The target is the sigma subunit of bacterial glutamate mutase.

Target sequence: MQQRKIILGVAASDAHAVANHLIAHALRGIGYTVVNLGTCTPVEEFAEACREHPDAEAVVIGSLNGHIHEDLRDLAATKAEGAIRCPVIVGGNLSVGSKKDPAALERLYRLGVDRIVNDPAALPAVLDELRATRPVAEPLLAVS

Starting binder sequence: GEEEEEEDEEEEEREEREEEVRFIRAVLRFAASYGMSAETLLRMIEEFKDEFPPEEYELFFSVFEEFIRENQ

Structure prediction before any mutation:
């Protein structure tokens, strides 16, 4: 069975520590290898993790509020340098608290985020979609 | 002057807590959708109790109790 590797971290405060562990555990339960960087993880640490794990299929970054765009301000440059070459998914509750600002979400895409996932239950489907666009050959199960 | 800054901080803290509760609930739904029982979820929460600040643990546990009540 192929080992699918995910780099996971949380840019937010201590409030995400339990969620970080539960998300890592759930992903491991469905067969992923999870390199969990923990909380308060800057882009530089995600890049270092990608360097050590070039087989990682995605970087998943959790956040609770709109402060994520400051934390990711160097992401586009980091990706342009080739330090992060896999898709970057930003997850968790990405709505800005007092404002649901569409411009804040567009800024994340401009910063180099590839996918935004508001509900962690959607993570496996998003990861499957990204995997399907990477490899050209796909095994299909017969479905009636 | 500083009253507006204090009110903005208190509102921002309340909104962050509300977003945290929503996120915890979404994480619990995610784990349950992959077959984790309430007992397994509780065991994991207790297993990591000492790695978390007491306030975070209490918040997660209270959201967990509400989540379980909704599934009864």
């Amino acid at each position: 069975m192929q080992q699918r590797k995910i780099i996971l971290g949380v840019a937010a405060s201590d409030a995400h520590a339990v969620a970080n562990h539960l998300i890592a555990h759930a992903l491991r339960g469905i067969g992923y290898t999870v390199v969990n960087l923990g909380t308060c993880t800057p882009v530089e640490e995600f890049a270092e993790a990608c360097r050590e794990h070039p087989d990682a299929e995605a970087v998943v970054i959790g956040s609770l509020n709109g402060h994520i765009h400051e934390d990711l301000r160097d992401l586009a440059a980091t990706k342009a340098e080739g330090a992060i070459r896999c898709p970057v998914i930003v997850g968790g509750n990405l709505s800005v608290g007092s404002k649901k600002d569409p411009a804040a979400l567009e800024r994340l895409y401009r910063l180099g985020v590839d996918r935004i996932v508001n509900d962690p239950a959607a993570l496996p489907a998003v990861l499957d979609e990204l995997r399907a666009t990477r490899p050209v050959a796909e095994p299909l199960l017969a479905v009636s | 002057g500083e009253e507006e800054e204090e009110e903005d901080e208190e509102e921002e803290e309340r909104e962050e807590r509300e977003e945290e509760v929503r996120f915890i609930r979404a994480v619990l739904r995610f784990a349950a959708s992959y077959g984790m029982s309430a007992e397994t979820l509780l065991r994991m929460i207790e297993e990591f109790k000492d790695e978390f600040p007491p306030e975070e643990y209490e918040l997660f546990f209270s959201v967990f109790e509400e989540f379980i009540r909704e599934n009864q």

All structures and outcomes described here are computed predictions, and none has been tested experimentally.

With M36K and F60L, the binder is predicted to bind about as well as before. Binder M36, in a loop, packs against target H25, whereas lysine only grazes H25 and G29. In helix 3, the smaller L60 still meets target V18 but no longer reaches L22. These lost contacts seem to matter little here, and the starting design remains the best so far.

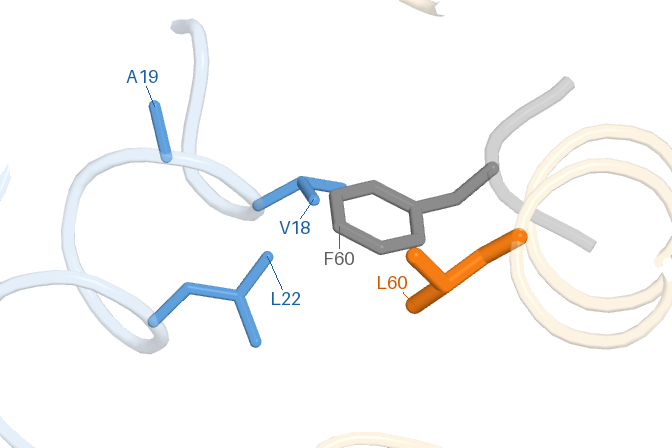
F60L beside target V18, A19 and L22, with the old side chain in gray, the new one in orange and target residues in blue. Throughout, dashed lines are the polar contacts of just the one model drawn; the text counts only contacts that most of the models share.

The mutant bearing Y34Q and M44T likely forms a tighter complex than the starting design. In binder helix 1, glutamine rests against target I30 as tyrosine did. In helix 2, the short threonine keeps methionine's contact with target L22 but gives up H25. Neither residue gains a partner, so the contacts do not explain the improvement. Both changes are carried forward.

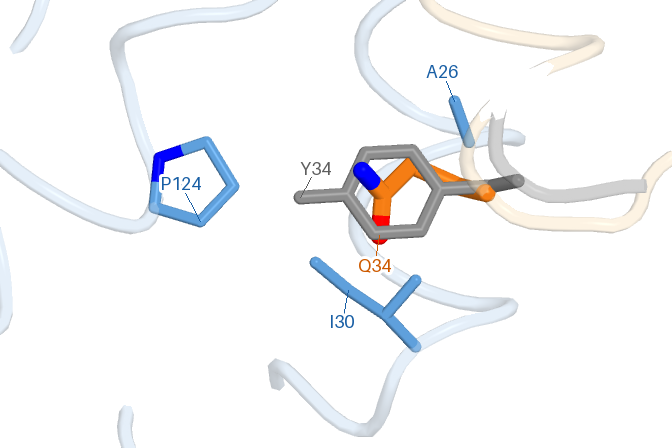
Y34Q with target A26, I30 and P124.

E20A and F30M together weaken predicted binding to the target. Both lie in binder helix 1, where E20 has no stable contact and F30 lies against a nonpolar patch of target A26, L27, P120, A121 and P124. The mutant cannot be placed on the target with confidence, so its contacts are unknown. A flexible methionine may fill the patch less well than a rigid ring, although E20A could also contribute. Neither change is kept.

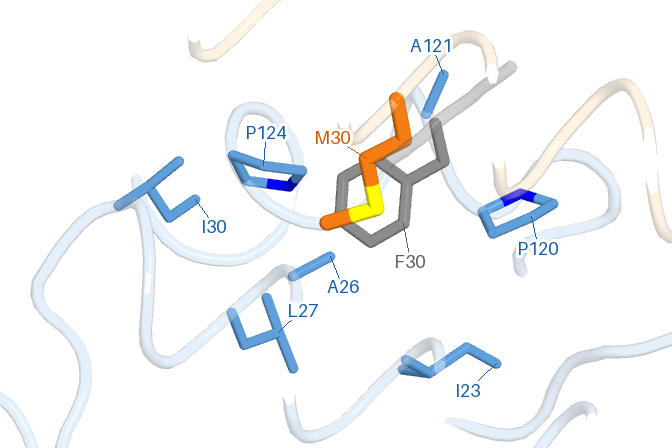
F30M with target A26, L27, I30, P120, A121 and P124.

The mutant with E19D and F23L is expected to keep the affinity of the best design so far. In binder helix 1, position 19 stays at the fringe of the interface, brushing target N93 and now S98. Leucine at 23 retains phenylalanine's contacts with target L64 and G92 and trades A19 for N93, which suggests that this site does not require an aromatic ring. The pair is not adopted.

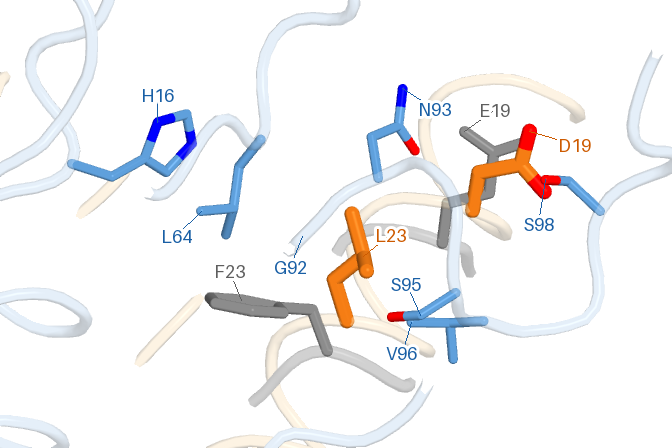
F23L and E19D with target L64, G92, N93 and S98.

With F23Q and F52Q, the binder ends up binding far better in the prediction. Q23 packs against target L64, G92 and N93, as leucine did, but also hydrogen bonds to the backbone of N118. In a binder loop, Q52 keeps phenylalanine's contact with target V18 and adds hydrogen bonds to the backbone of A17 and V18. Binder E19 also settles against target N93. The amides probably satisfy backbone groups that phenylalanine cannot, though their separate shares are unknown. This mutant becomes the best design so far.

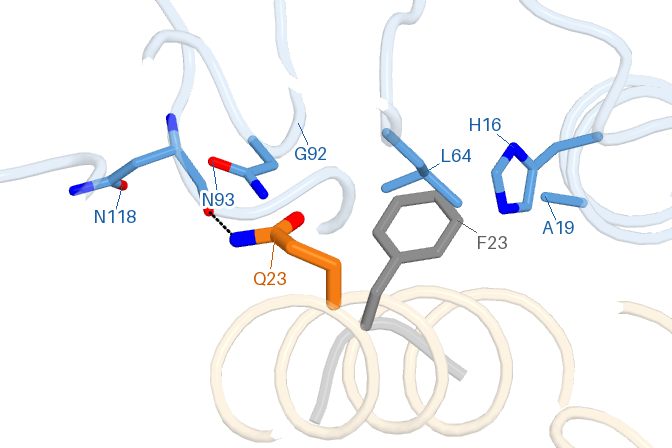
F23Q with target A19, L64, G92, N93 and N118.

The complex of the target with the binder bearing A26W and T44W is likely about as tight as with the best design so far. In helix 1, W26 extends beyond alanine's contact with target P120 to N118 and D119. W44 adds target H25 to the H21 and L22 that threonine touches, and binder E51 forms a hydrogen bond to target H21. The extra contact brings no evident benefit, and both tryptophans are dropped.

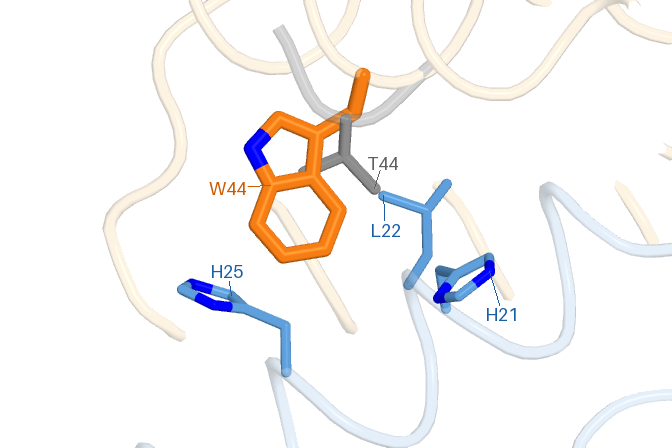
T44W with target H21, L22 and H25.

L28P and E56K greatly weaken modelled binding. Binder L28 only skims target L22, and E56, in helix 3, packs against target H16; neither replacement holds a steady contact. Binder E20 also loses its hydrogen bond to H16, while binder E19 and I45 leave target N93 and V18. Proline lacks a backbone amide hydrogen and may distort helix 1, and the charge reversal may disfavor the H16 site. Both changes are discarded.

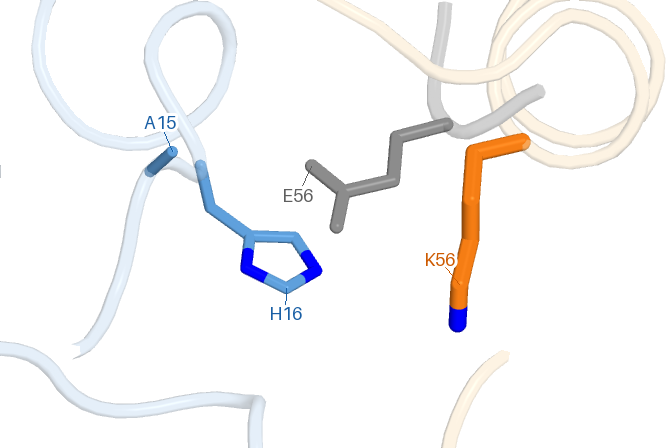
E56K with target A15 and H16.

The mutant with E20N, A31F and P53L is predicted to lose affinity. Binder N20 hydrogen bonds to target N93 instead of H16. In helix 1, F31 packs on target L22 and H25, where alanine lightly touched L22 and A26. In the loop, L53 loses proline's faint contact with target A15. Giving up the H16 bond or crowding in a large ring may outweigh the added packing, but the causes cannot be separated. None of the changes is retained.

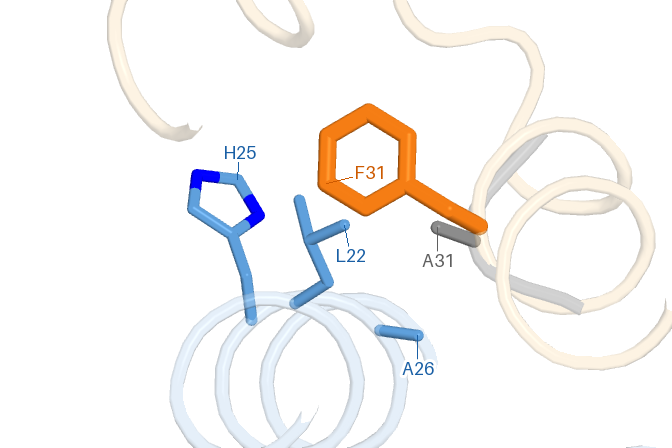
A31F with target L22, H25 and A26.

As for E16K and P53I, the binder is computed to bind about as well as before. Binder E16, in helix 1, is only marginally in contact with target N93 and G97, and lysine just reaches N93. Isoleucine at 53 loses the light touch on target A15, while neighboring Q52 gains packing on target A17. Both positions appear peripheral, and the best design so far stands.

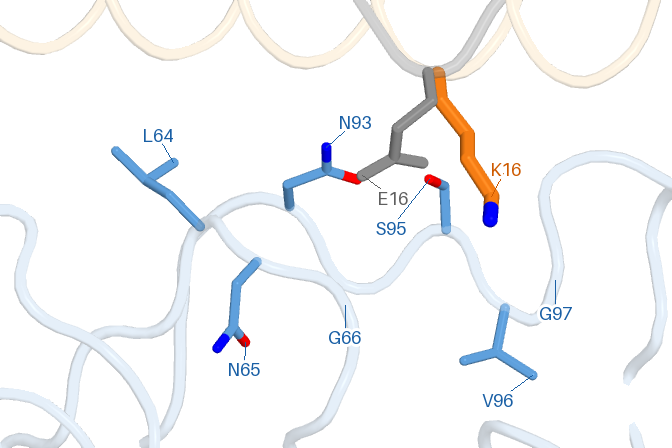
E16K with target N93, G97 and nearby loop residues.

The binder bearing E15R, T44F and E56Y likely forms a tighter complex than the best design so far. Position 15, in helix 1, has no stable target contact with either side chain. F44 adds target H25 to H21 and L22, Y56 spans target A15 as well as H16, and binder E51 hydrogen bonds to target H21. Aromatic rings plausibly suit these histidine-rich surfaces. However, W44 made the same contacts in a mutant that did not improve, so covering H25 may not be enough. All three changes are carried forward.

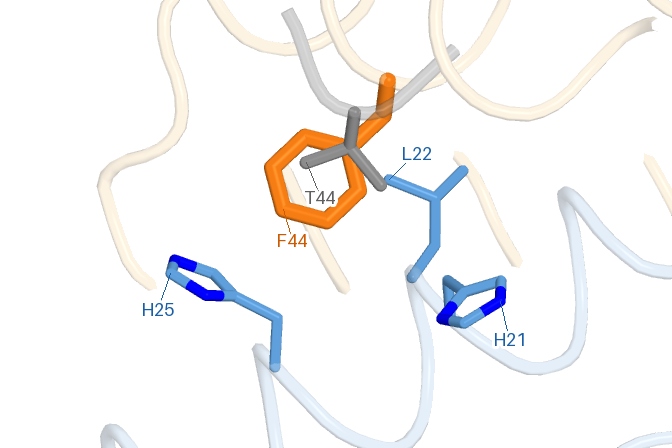
T44F with target H21, L22 and H25.

E16P, E20R and F30A sharply weaken predicted binding. Binder F30 covers target A26, L27, I30, P120 and A121, but alanine reaches only the last two, and binder Q34 also parts from I30. R20 lies against target H16 without glutamate's hydrogen bond, and P16 loses a slight contact with target N93. An underfilled nonpolar patch, the missing bond and a proline in helix 1 could each contribute. The mutant is set aside.

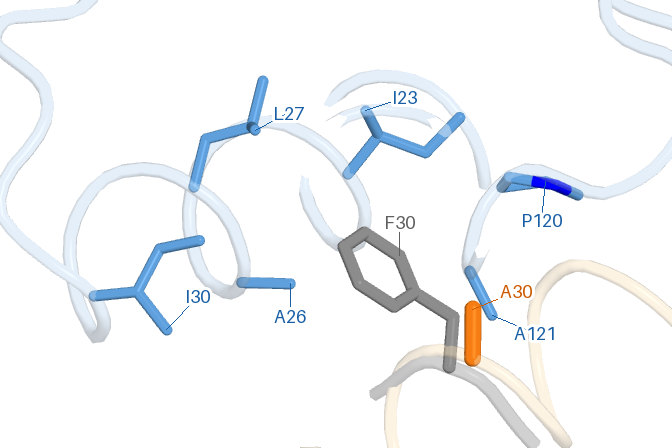
F30A with target A26, L27, I30, P120 and A121.

The mutant with F44L and E51A is expected to lose affinity. Both changes lie in binder helix 2 and withdraw contact from target H21. Leucine keeps L22 and H25 but falls short of H21, while alanine cannot form glutamate's hydrogen bond and only grazes target A15 and A17. Weaker engagement of this histidine is a plausible cause, so far as a paired change can show. F44 and E51 stay.

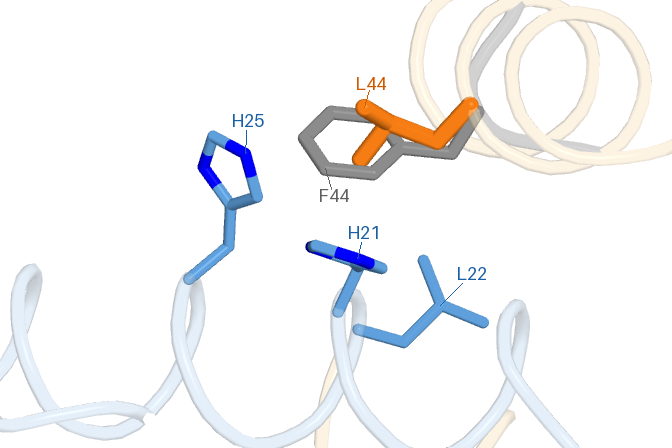
F44L with target H21, L22 and H25.

With E20D and F30I, the binder ends up binding far worse in the model. The shorter D20 keeps the negative charge but loses the hydrogen bond to target H16. Binder I30 retains target P120 and A121 but not A26, L27 or I30, and binder Q34 and Y56 lose target I30 and A15, respectively. Both side chains seem to lack the necessary reach. Every change at position 30 comes with one at 20, so their effects remain entangled. Neither change is kept.

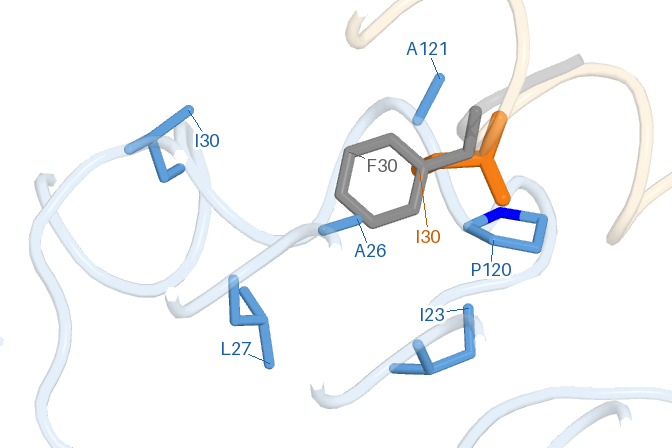
F30I with target A26, L27, I30, P120 and A121.

The complex formed with the binder bearing A26V and F60Y is likely tighter than with the best design so far. V26 packs on target P120, as alanine did. Y60 keeps target V18 and A19, exchanges L22 for H16, and hydrogen bonds to H16 and the backbone of A19. Binder E20 and I24 also pack against H16, although Q23 loses its bond to target N118. The new hydroxyl probably helps by anchoring the ring to polar partners, but valine's share is not isolated. Both changes are adopted.

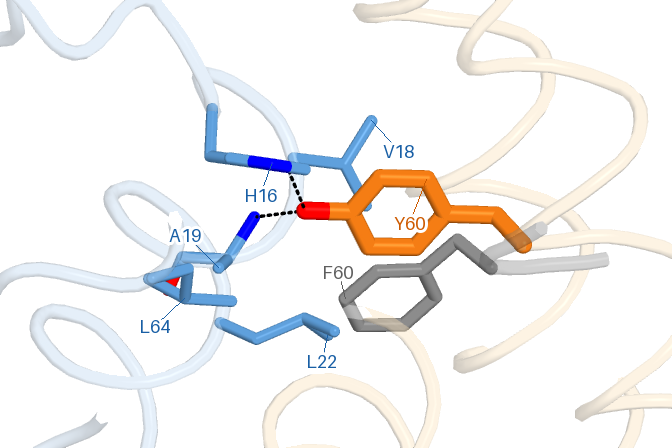
F60Y with target H16, V18, A19, L22 and L64.

I45F and Y60W strongly reduce predicted binding. In helix 2, F45 packs against target V18, which isoleucine scarcely touched. W60 keeps target H16, V18 and A19 and reaches L64, but forms neither of tyrosine's hydrogen bonds. Binder E20 and I24 stop packing on H16, and binder V27 leaves target A19. Two larger rings near V18 may crowd the site while sacrificing its polar anchors. The changes are not carried forward.

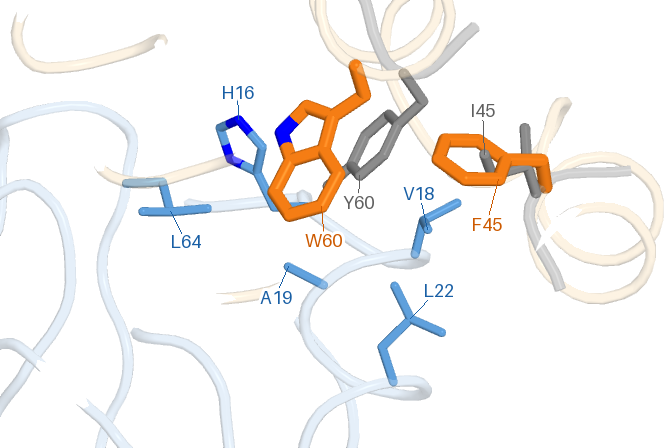
Y60W and I45F with target H16, V18, A19, L22 and L64.

The mutant with E20Q and V27I is predicted to keep the affinity of the best design so far. Q20 preserves the hydrogen bond to target H16 and shifts its packing to N65, suggesting that length and hydrogen bonding matter more here than charge. In helix 1, I27 adds target L64 to valine's A19, L22 and I23, while binder I24 and A31 lose target H16 and L22. Gains and losses may cancel, and neither change is kept.

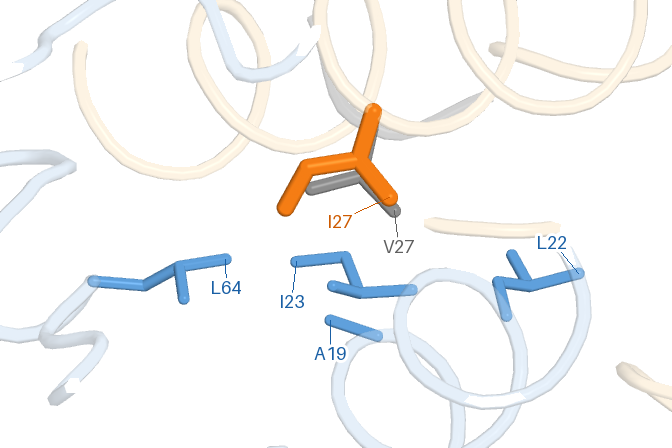
V27I with target A19, L22, I23 and L64.

The best design overall carries E15R, F23Q, A26V, Y34Q, M44F, F52Q, E56Y and F60Y. It is predicted to bind far better than the starting design, with a confidently modelled interface.

Final binder sequence: GEEEEEEDEEEEERREREEEVRQIRVVLRFAASQGMSAETLLRFIEEFKDEQPPEYYELYFSVFEEFIRENQ

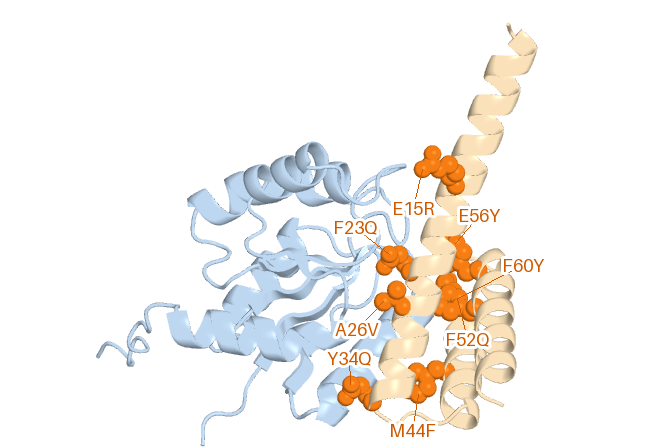
The final complex, with the target in pale blue, the binder in pale orange and side chains that differ from the start as orange spheres.

For this target, the predictions favor a nonpolar center bordered by well-placed hydrogen bonds, although no change is tested alone. The center calls for valine or isoleucine at binder position 27, against target A19, L22 and I23, and phenylalanine at 30, against target A26, P120 and A121. Around target H16, the preferred binder residues are glutamate or glutamine at 20 and tyrosine at 56 and 60, with Y60 also bonding to the target A19 backbone. Glutamine suits position 52, where it bonds to the backbone of target A17 and V18, and position 23, beside target L64, G92 and N93. Binder F44, F48 and E51 together engage target H21.

The predictions argue against replacing binder F30 with an aliphatic residue, shortening the side chain at 20, placing proline in helix 1, or giving up the hydrogen bonds of E51 and Y60. Bulk alone is not rewarded: mutants with tryptophan at 26, 44 or 60, or phenylalanine at 31 or 45, show no predicted gain.